# Edits to a helical minibinder against a nitroreductase

The binder covers a nitroreductase surface made up of the N-terminal helix, the glycine-rich loop that follows it, and nonpolar side chains from neighbouring strands. Exposed backbone groups around this patch offer partners for hydrogen bonds.

Target sequence: MADAHTFLYRKTGGRIGARVPGGRGRMLLLDHVGAKSGTLRTSPLLYVPDGDNLVLVASKGGFPKNPAWFHNLKANPETYVQVDDERRRVHTRLATATERPRLWDLAVTVWPGYEDYRRRTDREIPLVVLEPA

Starting minibinder, 65 residues: LTLKEIIRNLREIYHMYYYYFGTSPEAFLKQIVKEMIEAGLSKKNVLAAGKIALKMLKAEEDDDD

Computed backbone of the complex, before any changes:
């Protein structure tokens, strides 16, 4: 069983656990396959809408290392997400250098705390674009 | 869900909100309790669980752990 957040989000179609207090953002459930283990995992993550695409920020709360799901998506970029009560197949890719500034600004409108996280780490925080598959 | 199960879920979910967003226990519980009730969980159990979870989470803040 994944954590309680994933369970309640999945069971209720996002009625529990999709909103961020004090923010404008919503969360999705990301399926990702462990790059070493092959185990399917599901993680609740804040997403940034960008037209038909969804964008994820690999910040891990400003922690200096990228989150496990980022590495897992690099290994297996085709997966599923659940957005509220809708399961969607997605192709995931790293944001290009050209689009990154615009996407970063969008992410900050969803959660201003991403600027604080950027300042707390020397690594460039990856942006992952989820395209409809 | 039983009262005990709701308390456990609230504490587990809170740690994710704190880790990613720095959310206070008060802000988190105000929102999540409302969501749970609206999703059809027992109002009596959710309100009781919220009060207990708030007390537990506030005590954890004082420990600096």
């Amino acid at each position: 069983m994944a954590d309680a957040h994933t369970f309640l989000y999945r069971k209720t179609g996002g009625r529990i656990g999709a909103r961020v207090p004090g923010g404008r953002g919503r969360m999705l459930l990301l399926d990702h396959v462990g790059a070493k283990s092959g185990t399917l995992r599901t993680s609740p993550l804040l997403y940034v809408p960008d037209g038909d695409n969804l964008v994820l920020v690999a910040s891990k709360g400003g922690f200096p290392k990228n989150p496990a799901w980022f590495h897992n998506l690099k290994a297996n970029p085709e997966t599923y997400v659940q957005v509220d009560d809708e399961r969607r197949r997605v192709h995931t890719r790293l944001a290009t250098a050209t689009e990154r500034p615009r996407l970063w600004d969008l992410a900050v409108t969803v959660w201003p705390g991403y600027e604080d996280y950027r300042r707390r780490t020397d690594r460039e925080i990856p942006l992952v674009v989820l395209e409809p598959a | 869900l039983t009262l005990k199960e709701i308390i456990r879920n609230l504490r587990e979910i809170y740690h994710m909100y704190y880790y990613y967003f720095g959310t206070s226990p008060e802000a988190f519980l105000k929102q999540i309790v409302k969501e749970m009730i609206e999703a059809g969980l027992s109002k009596k159990n959710v309100l009781a669980a919220g009060k207990i979870a708030l007390k537990m989470l506030k005590a954890e803040e004082d420990d600096d752990d």

All structures and outcomes described here are computed predictions, and none has been tested experimentally.

In the starting model, binder helix 1 runs from target Ala4, His5 and Leu8 toward target Lys60, and sets Phe21 against target Val20, Met27, Leu46 and Trp111. Helix 2 follows the target loop from Ile16 to Pro21. Each design is made from, and compared with, the best design so far, called the template. Residues belong to the binder unless assigned to the target.

## Gln31Ala and Glu35Trp

According to the prediction, the Gln31Ala/Glu35Trp variant binds far worse than the template. Originally, Gln31 and Glu35 hydrogen-bond to the backbone of target Arg19 and Gly17, respectively. The variant cannot be placed reliably, possibly because neither replacement can reproduce those bonds.

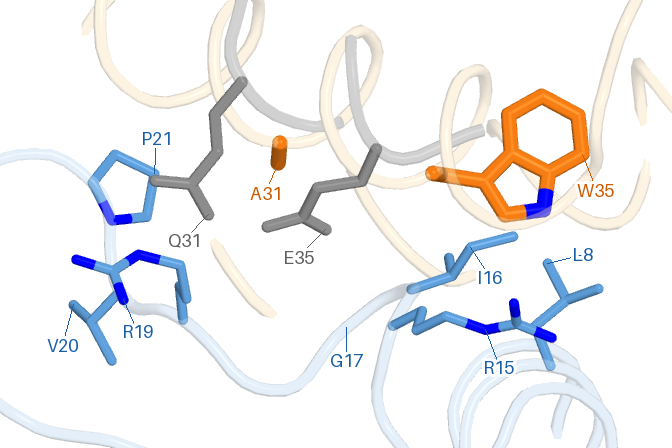
Gln31Ala and Glu35Trp are overlaid on the template pose near target Ile16, Gly17 and Arg19, with old side chains gray, new ones orange and target residues blue. Each close-up shows one of several predicted models, with close polar atoms joined by dashes; the discussion ignores those that don't recur across predictions.

## Glu12Pro and Ile13Thr

If Glu12Pro and Ile13Thr are made, binding is likely to be much poorer. Both original residues rest on target Ala4, and Ile13 also meets target His5. The variant's position is uncertain. Proline may distort helix 1, while threonine offers less nonpolar surface than isoleucine.

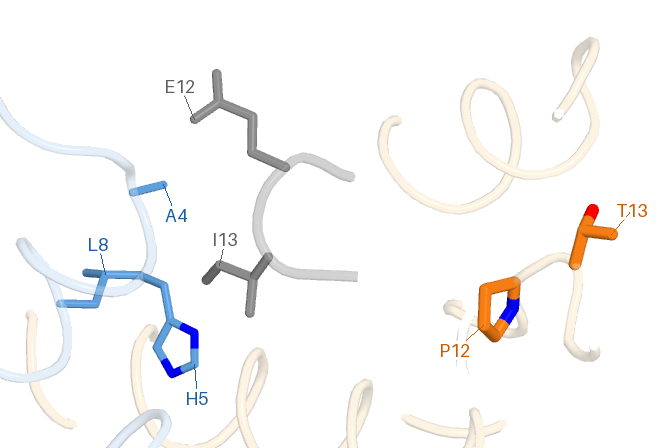
Glu12Pro and Ile13Thr are overlaid on the template pose beside target Ala4, His5 and Leu8.

## Asn9Met

With Asn9Met, the design likely ranks above the template as a binder. Asn9, in helix 1, contacts target Ala4 and Leu8; methionine keeps both and reaches target Phe7. Its longer, nonpolar side chain presumably suits this hydrophobic helix face. Glu12 also gains a hydrogen bond to the backbone of target Ala4. This design becomes the template.

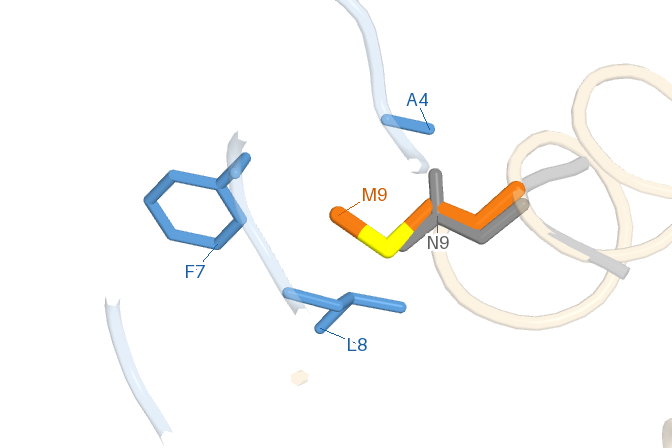
Asn9Met is shown with target Ala4, Phe7 and Leu8.

## Tyr17Phe, Ile32Leu and Leu57Ile

Compared with the template, the Tyr17Phe/Ile32Leu/Leu57Ile design is predicted to bind better. Position 17, in helix 1, gives up a hydrogen bond to the backbone of target Arg19, but keeps target His5, Pro21 and Met27 and adds target Val20. This largely nonpolar site may prefer a ring without a hydroxyl.

In helix 2, Leu32 only grazes target Ile16, against which Ile32 sits, while Phe28 gains contact with target Pro21. Position 57, in helix 3, has no persistent target contact in either form. All three edits are carried forward, their separate contributions unresolved.

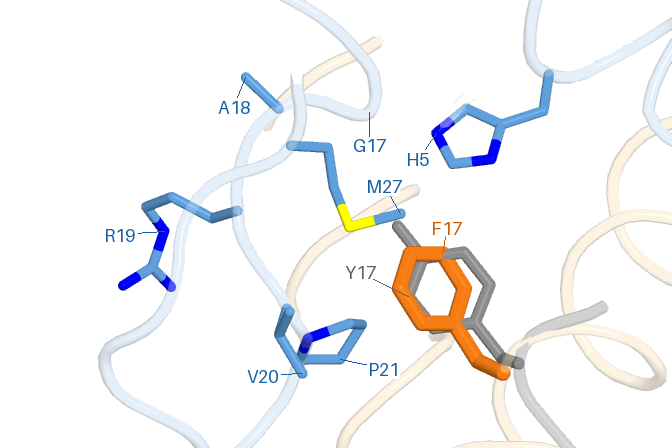
Tyr17Phe is shown with target His5, Arg19, Val20, Pro21 and Met27.

## Met9Ile, Met16Tyr and Gln31Glu

Consider Met9Ile, Met16Tyr and Gln31Glu, which together sharply worsen predicted binding. In the template, Met9 reaches target Phe7, Met16 touches target His5, and Gln31 hydrogen-bonds to target Arg19. No dependable pose emerges for the variant. Isoleucine's shorter reach and glutamate's lack of an amide donor are possible causes.

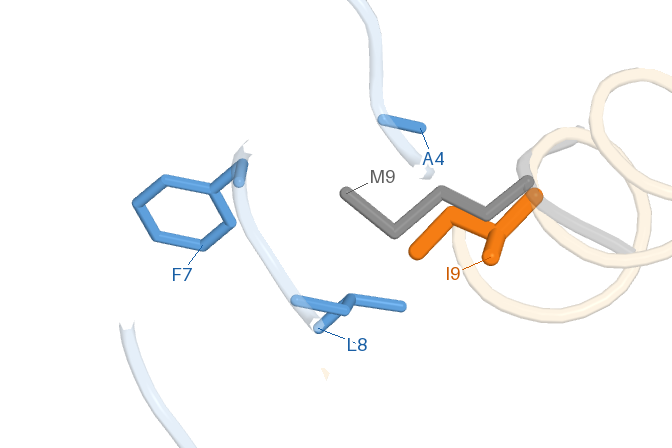
Met9Ile is shown with target Ala4, Phe7 and Leu8.

## Phe17Asp and Ala27His

For Phe17Asp with Ala27His, predicted affinity falls far below the template's. The new contacts cannot be assigned, but aspartate would put a charge where the ring meets target Val20, Pro21 and Met27, which is probably costly. Histidine also adds bulk in helix 2, where Ala27 just brushes target Pro21.

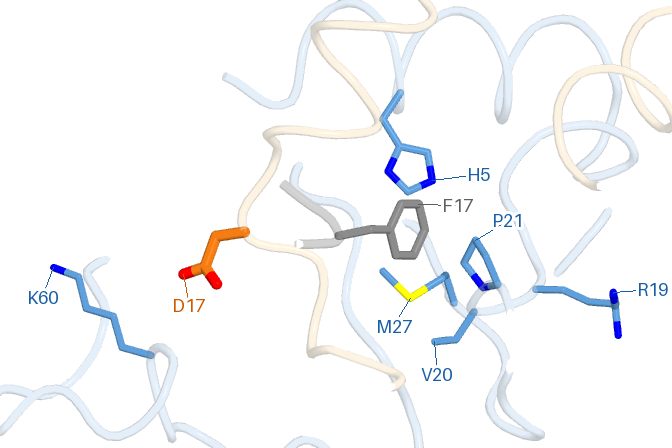
Phe17Asp is overlaid on the template pose near target His5, Val20, Pro21 and Met27.

## Phe17Thr, Thr23Arg and Ala27Gly

The prediction has the Phe17Thr/Thr23Arg/Ala27Gly variant binding worse than the template. Thr17 hydrogen-bonds to target His5 but loses target Val20 and Pro21. In the binder's loop, Arg23 trades packing against target Pro21 for hydrogen bonds to the backbone of target Pro21 and Gly22. Position 27 stays marginal, and Tyr20 loses target Lys60. The added polar bonds apparently do not repay the lost packing.

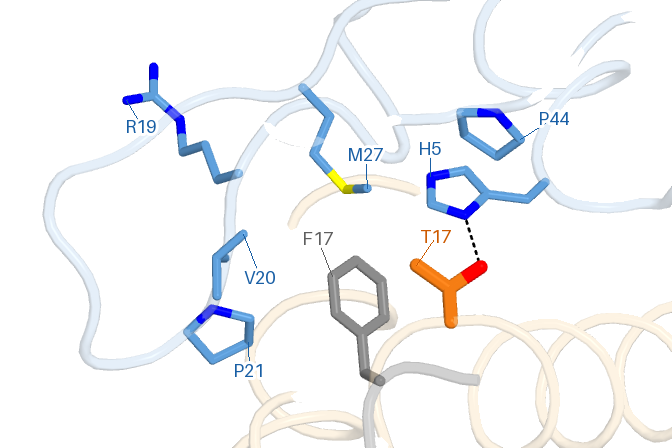
Phe17Thr is shown with target His5, Val20, Pro21 and Met27.

## Met9Phe, Phe17Met and Glu35Val

If Met9Phe, Phe17Met and Glu35Val are introduced, much weaker binding is expected. The model finds no trustworthy arrangement. A rigid ring may fit the target helix less well than Met9, methionine lacks the flat face of Phe17, and valine cannot make the Glu35 hydrogen bond to target Gly17.

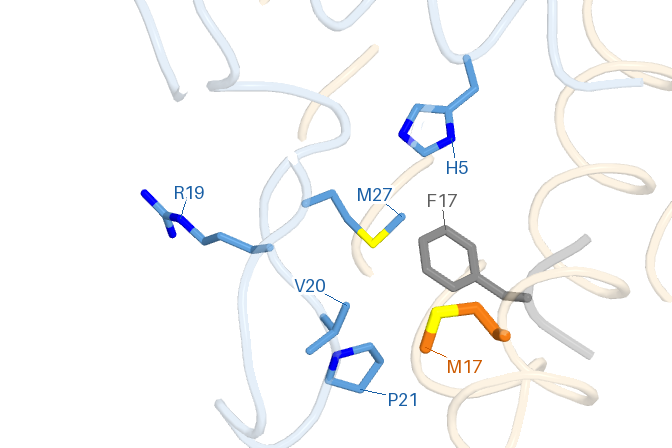
Phe17Met is shown with target His5, Val20, Pro21 and Met27.

## Ile13Leu and Phe28Arg

With Ile13Leu and Phe28Arg, the design likely ranks far below the template as a binder. Ile13 lies against target Ala4 and His5, and Phe28 against target Pro21; their replacements cannot be located with confidence. Exchanging a ring-to-proline contact for a charge may hurt, as may the altered branching at position 13.

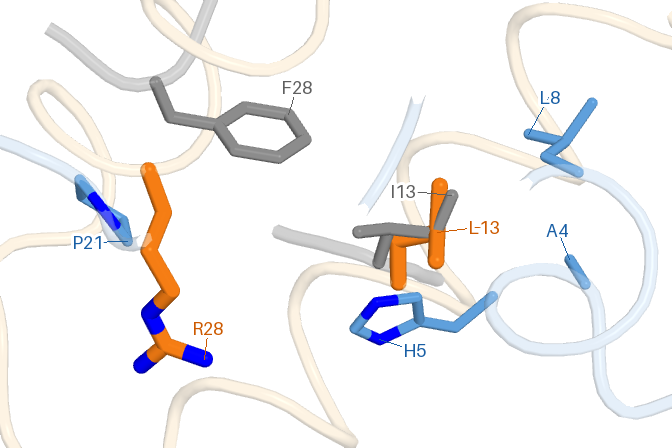
Ile13Leu and Phe28Arg are shown with target Ala4, His5, Leu8 and Pro21.

## Met9Ile, Phe17Tyr and Thr23Gly

Against the template, the Met9Ile/Phe17Tyr/Thr23Gly design is computed to bind far worse, and its pose is uncertain. Earlier templates accommodate Tyr17, so that edit alone seems an unlikely explanation. Isoleucine may fall short of target Phe7, and glycine removes a side chain that touches target Pro21, perhaps also loosening the binder's loop.

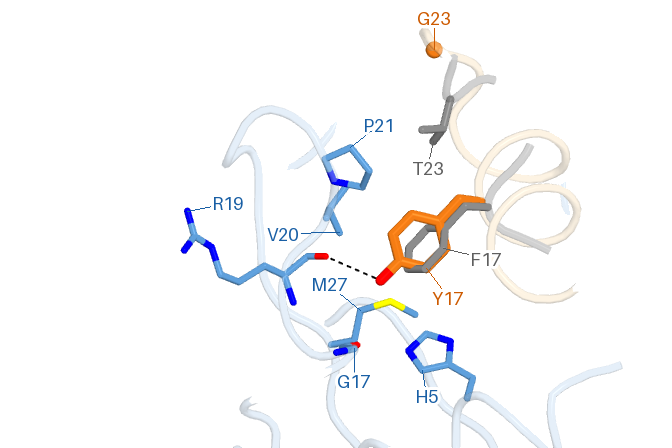
Phe17Tyr and Thr23Gly are shown with target His5, Arg19, Val20 and Pro21.

## Phe17Thr, Tyr20Phe and Ala39Gly

Taken together, Phe17Thr, Tyr20Phe and Ala39Gly greatly weaken modelled binding. In the template, Tyr20 of helix 1 meets target Lys60 and Gly61, and Ala39 of helix 2 meets target Ile16. The variant has no reliable placement. Each edit trims an interface side chain, including the ring at position 17, and glycine may also destabilize helix 2.

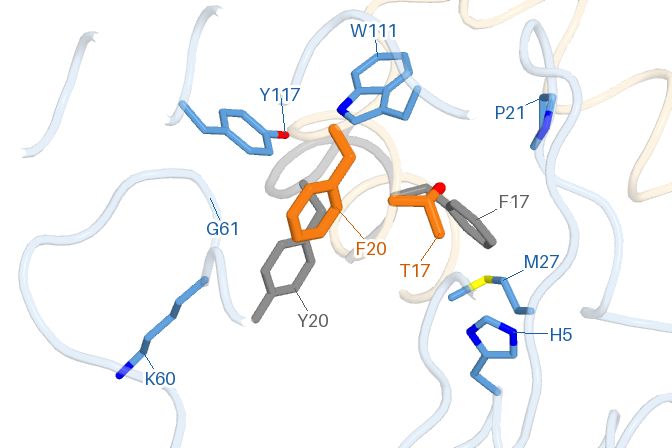
Phe17Thr and Tyr20Phe are shown with target His5, Met27, Lys60, Gly61 and Tyr117.

## Glu12Ser and Met36Phe

For Glu12Ser with Met36Phe, computed affinity drops steeply relative to the template. Glu12 hydrogen-bonds to the backbone of target Asp3 and Ala4, while Met36 of helix 2 rests on target Ile16. The new interface is unresolved, but serine may be too short for those bonds and phenylalanine too bulky for its site.

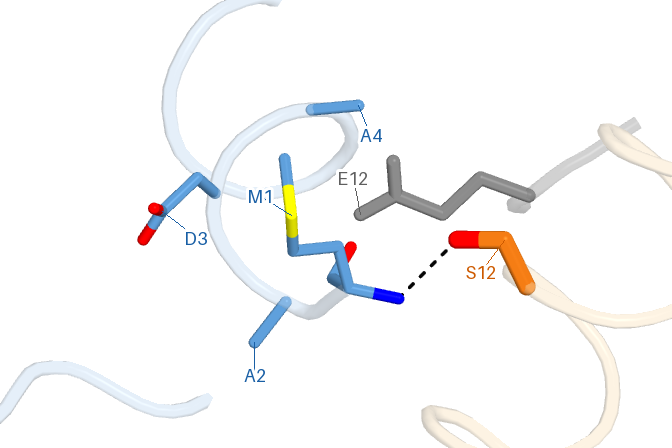
Glu12Ser is shown with target Ala2, Asp3 and Ala4.

## Tyr20Trp, Gln31Leu and Leu32His

According to the prediction, the Tyr20Trp/Gln31Leu/Leu32His variant binds less well than the template. Trp20 preserves the tyrosine's contacts, including a hydrogen bond from its own backbone to target Tyr117. Leu31 still touches target Arg19 but cannot hydrogen-bond to it. His32 settles against target Pro21 as Phe28 loses that contact. These losses in helix 2 may outweigh a new contact between Glu35 and target Arg15.

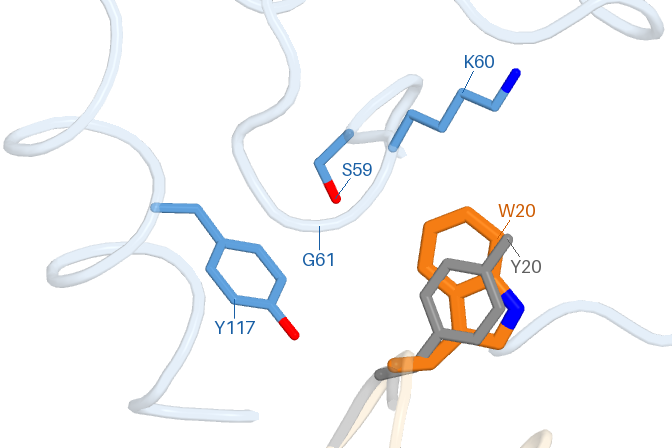
Tyr20Trp is shown with target Lys60, Gly61 and Tyr117.

## Met16Phe and Thr23Val

If Met16Phe and Thr23Val are made, binding is likely to be better. In helix 1, Met16 contacts only target His5, whereas Phe16 also reaches target Met27 and Pro44. Val23 keeps threonine's contact with target Pro21 using a wholly nonpolar side chain. Broader hydrophobic coverage plausibly explains the gain, although neither edit is tested alone. Both enter the template.

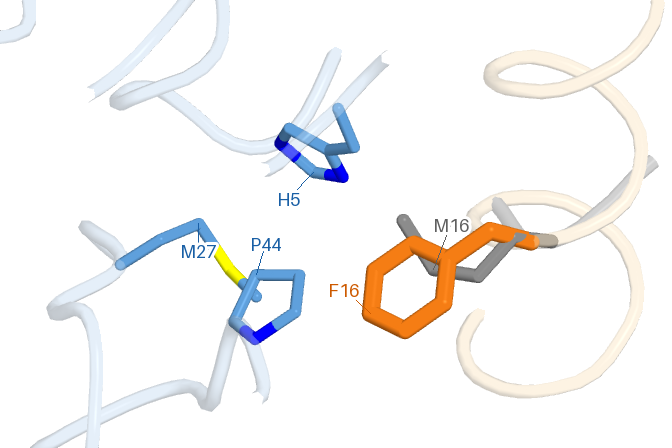
Met16Phe is shown with target His5, Met27 and Pro44.

## Leu1Val and Gln31Glu

With Leu1Val and Gln31Glu, the design likely falls far behind the template as a binder. Glu31 forms a salt bridge with target Arg19 in place of glutamine's hydrogen bonds to that residue's backbone and side chain. At the N-terminus, Val1 loses leucine's faint contact with target Leu8. Met9 also loses target Phe7, and Val23 loses target Pro21. The neutral amide may seat the binder better than a charge pair does, though Leu1Val could contribute.

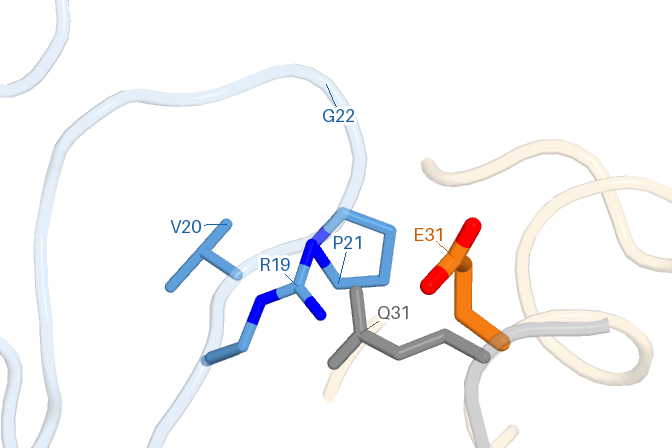
Gln31Glu is shown with target Arg19, Val20 and Pro21.

## Tyr18Lys

Relative to the template, the Tyr18Lys design is predicted to bind worse. Neither residue at this helix 1 position holds a target contact, so direct contacts do not explain the result. Neighbouring Phe17 loses target Met27, which suggests an indirect effect on how the helix sits.

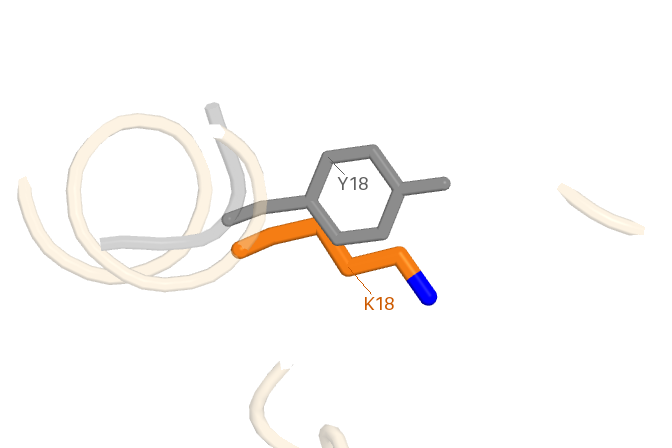
Tyr18Lys is shown with no target residue close enough to be drawn.

## The final design and what the target favors

The best design overall carries Asn9Met, Met16Phe, Tyr17Phe, Thr23Val, Ile32Leu and Leu57Ile. It is predicted to bind far better than the starting design, with a confidently modelled interface.

Final sequence: LTLKEIIRMLREIYHFFYYYFGVSPEAFLKQLVKEMIEAGLSKKNVLAAGKIALKMIKAEEDDDD

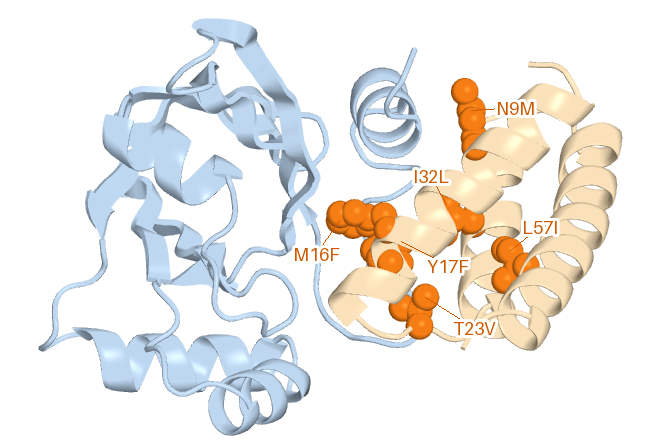
The final complex is shown with the target pale blue, the binder pale orange and side chains that differ from the start as orange spheres.

The predictions favor a hydrophobic face on helix 1. Methionine at position 9 spans target Ala4, Phe7 and Leu8, with Ile13 alongside. Phenylalanines at 16, 17 and the unvaried 21 surround target Met27, and an aromatic residue at 20 covers target Lys60 and Gly61.

Along the target loop, they favor nonpolar packing combined with backbone hydrogen bonds. Val23 and Phe28 meet target Pro21, Met36 and Ala39 meet target Ile16, and Gln31 and Glu35 bond to target Arg19 and Gly17.

The predictions disfavor designs with small polar or charged residues at 17, replacements for Gln31 or Glu35, proline or glycine in the contacting helices, or lysine at 18. A new salt bridge or hydrogen bond need not compensate for lost contacts. Only Asn9Met and Tyr18Lys are tested singly, so the other preferences are inferred from combined edits and modelled contacts.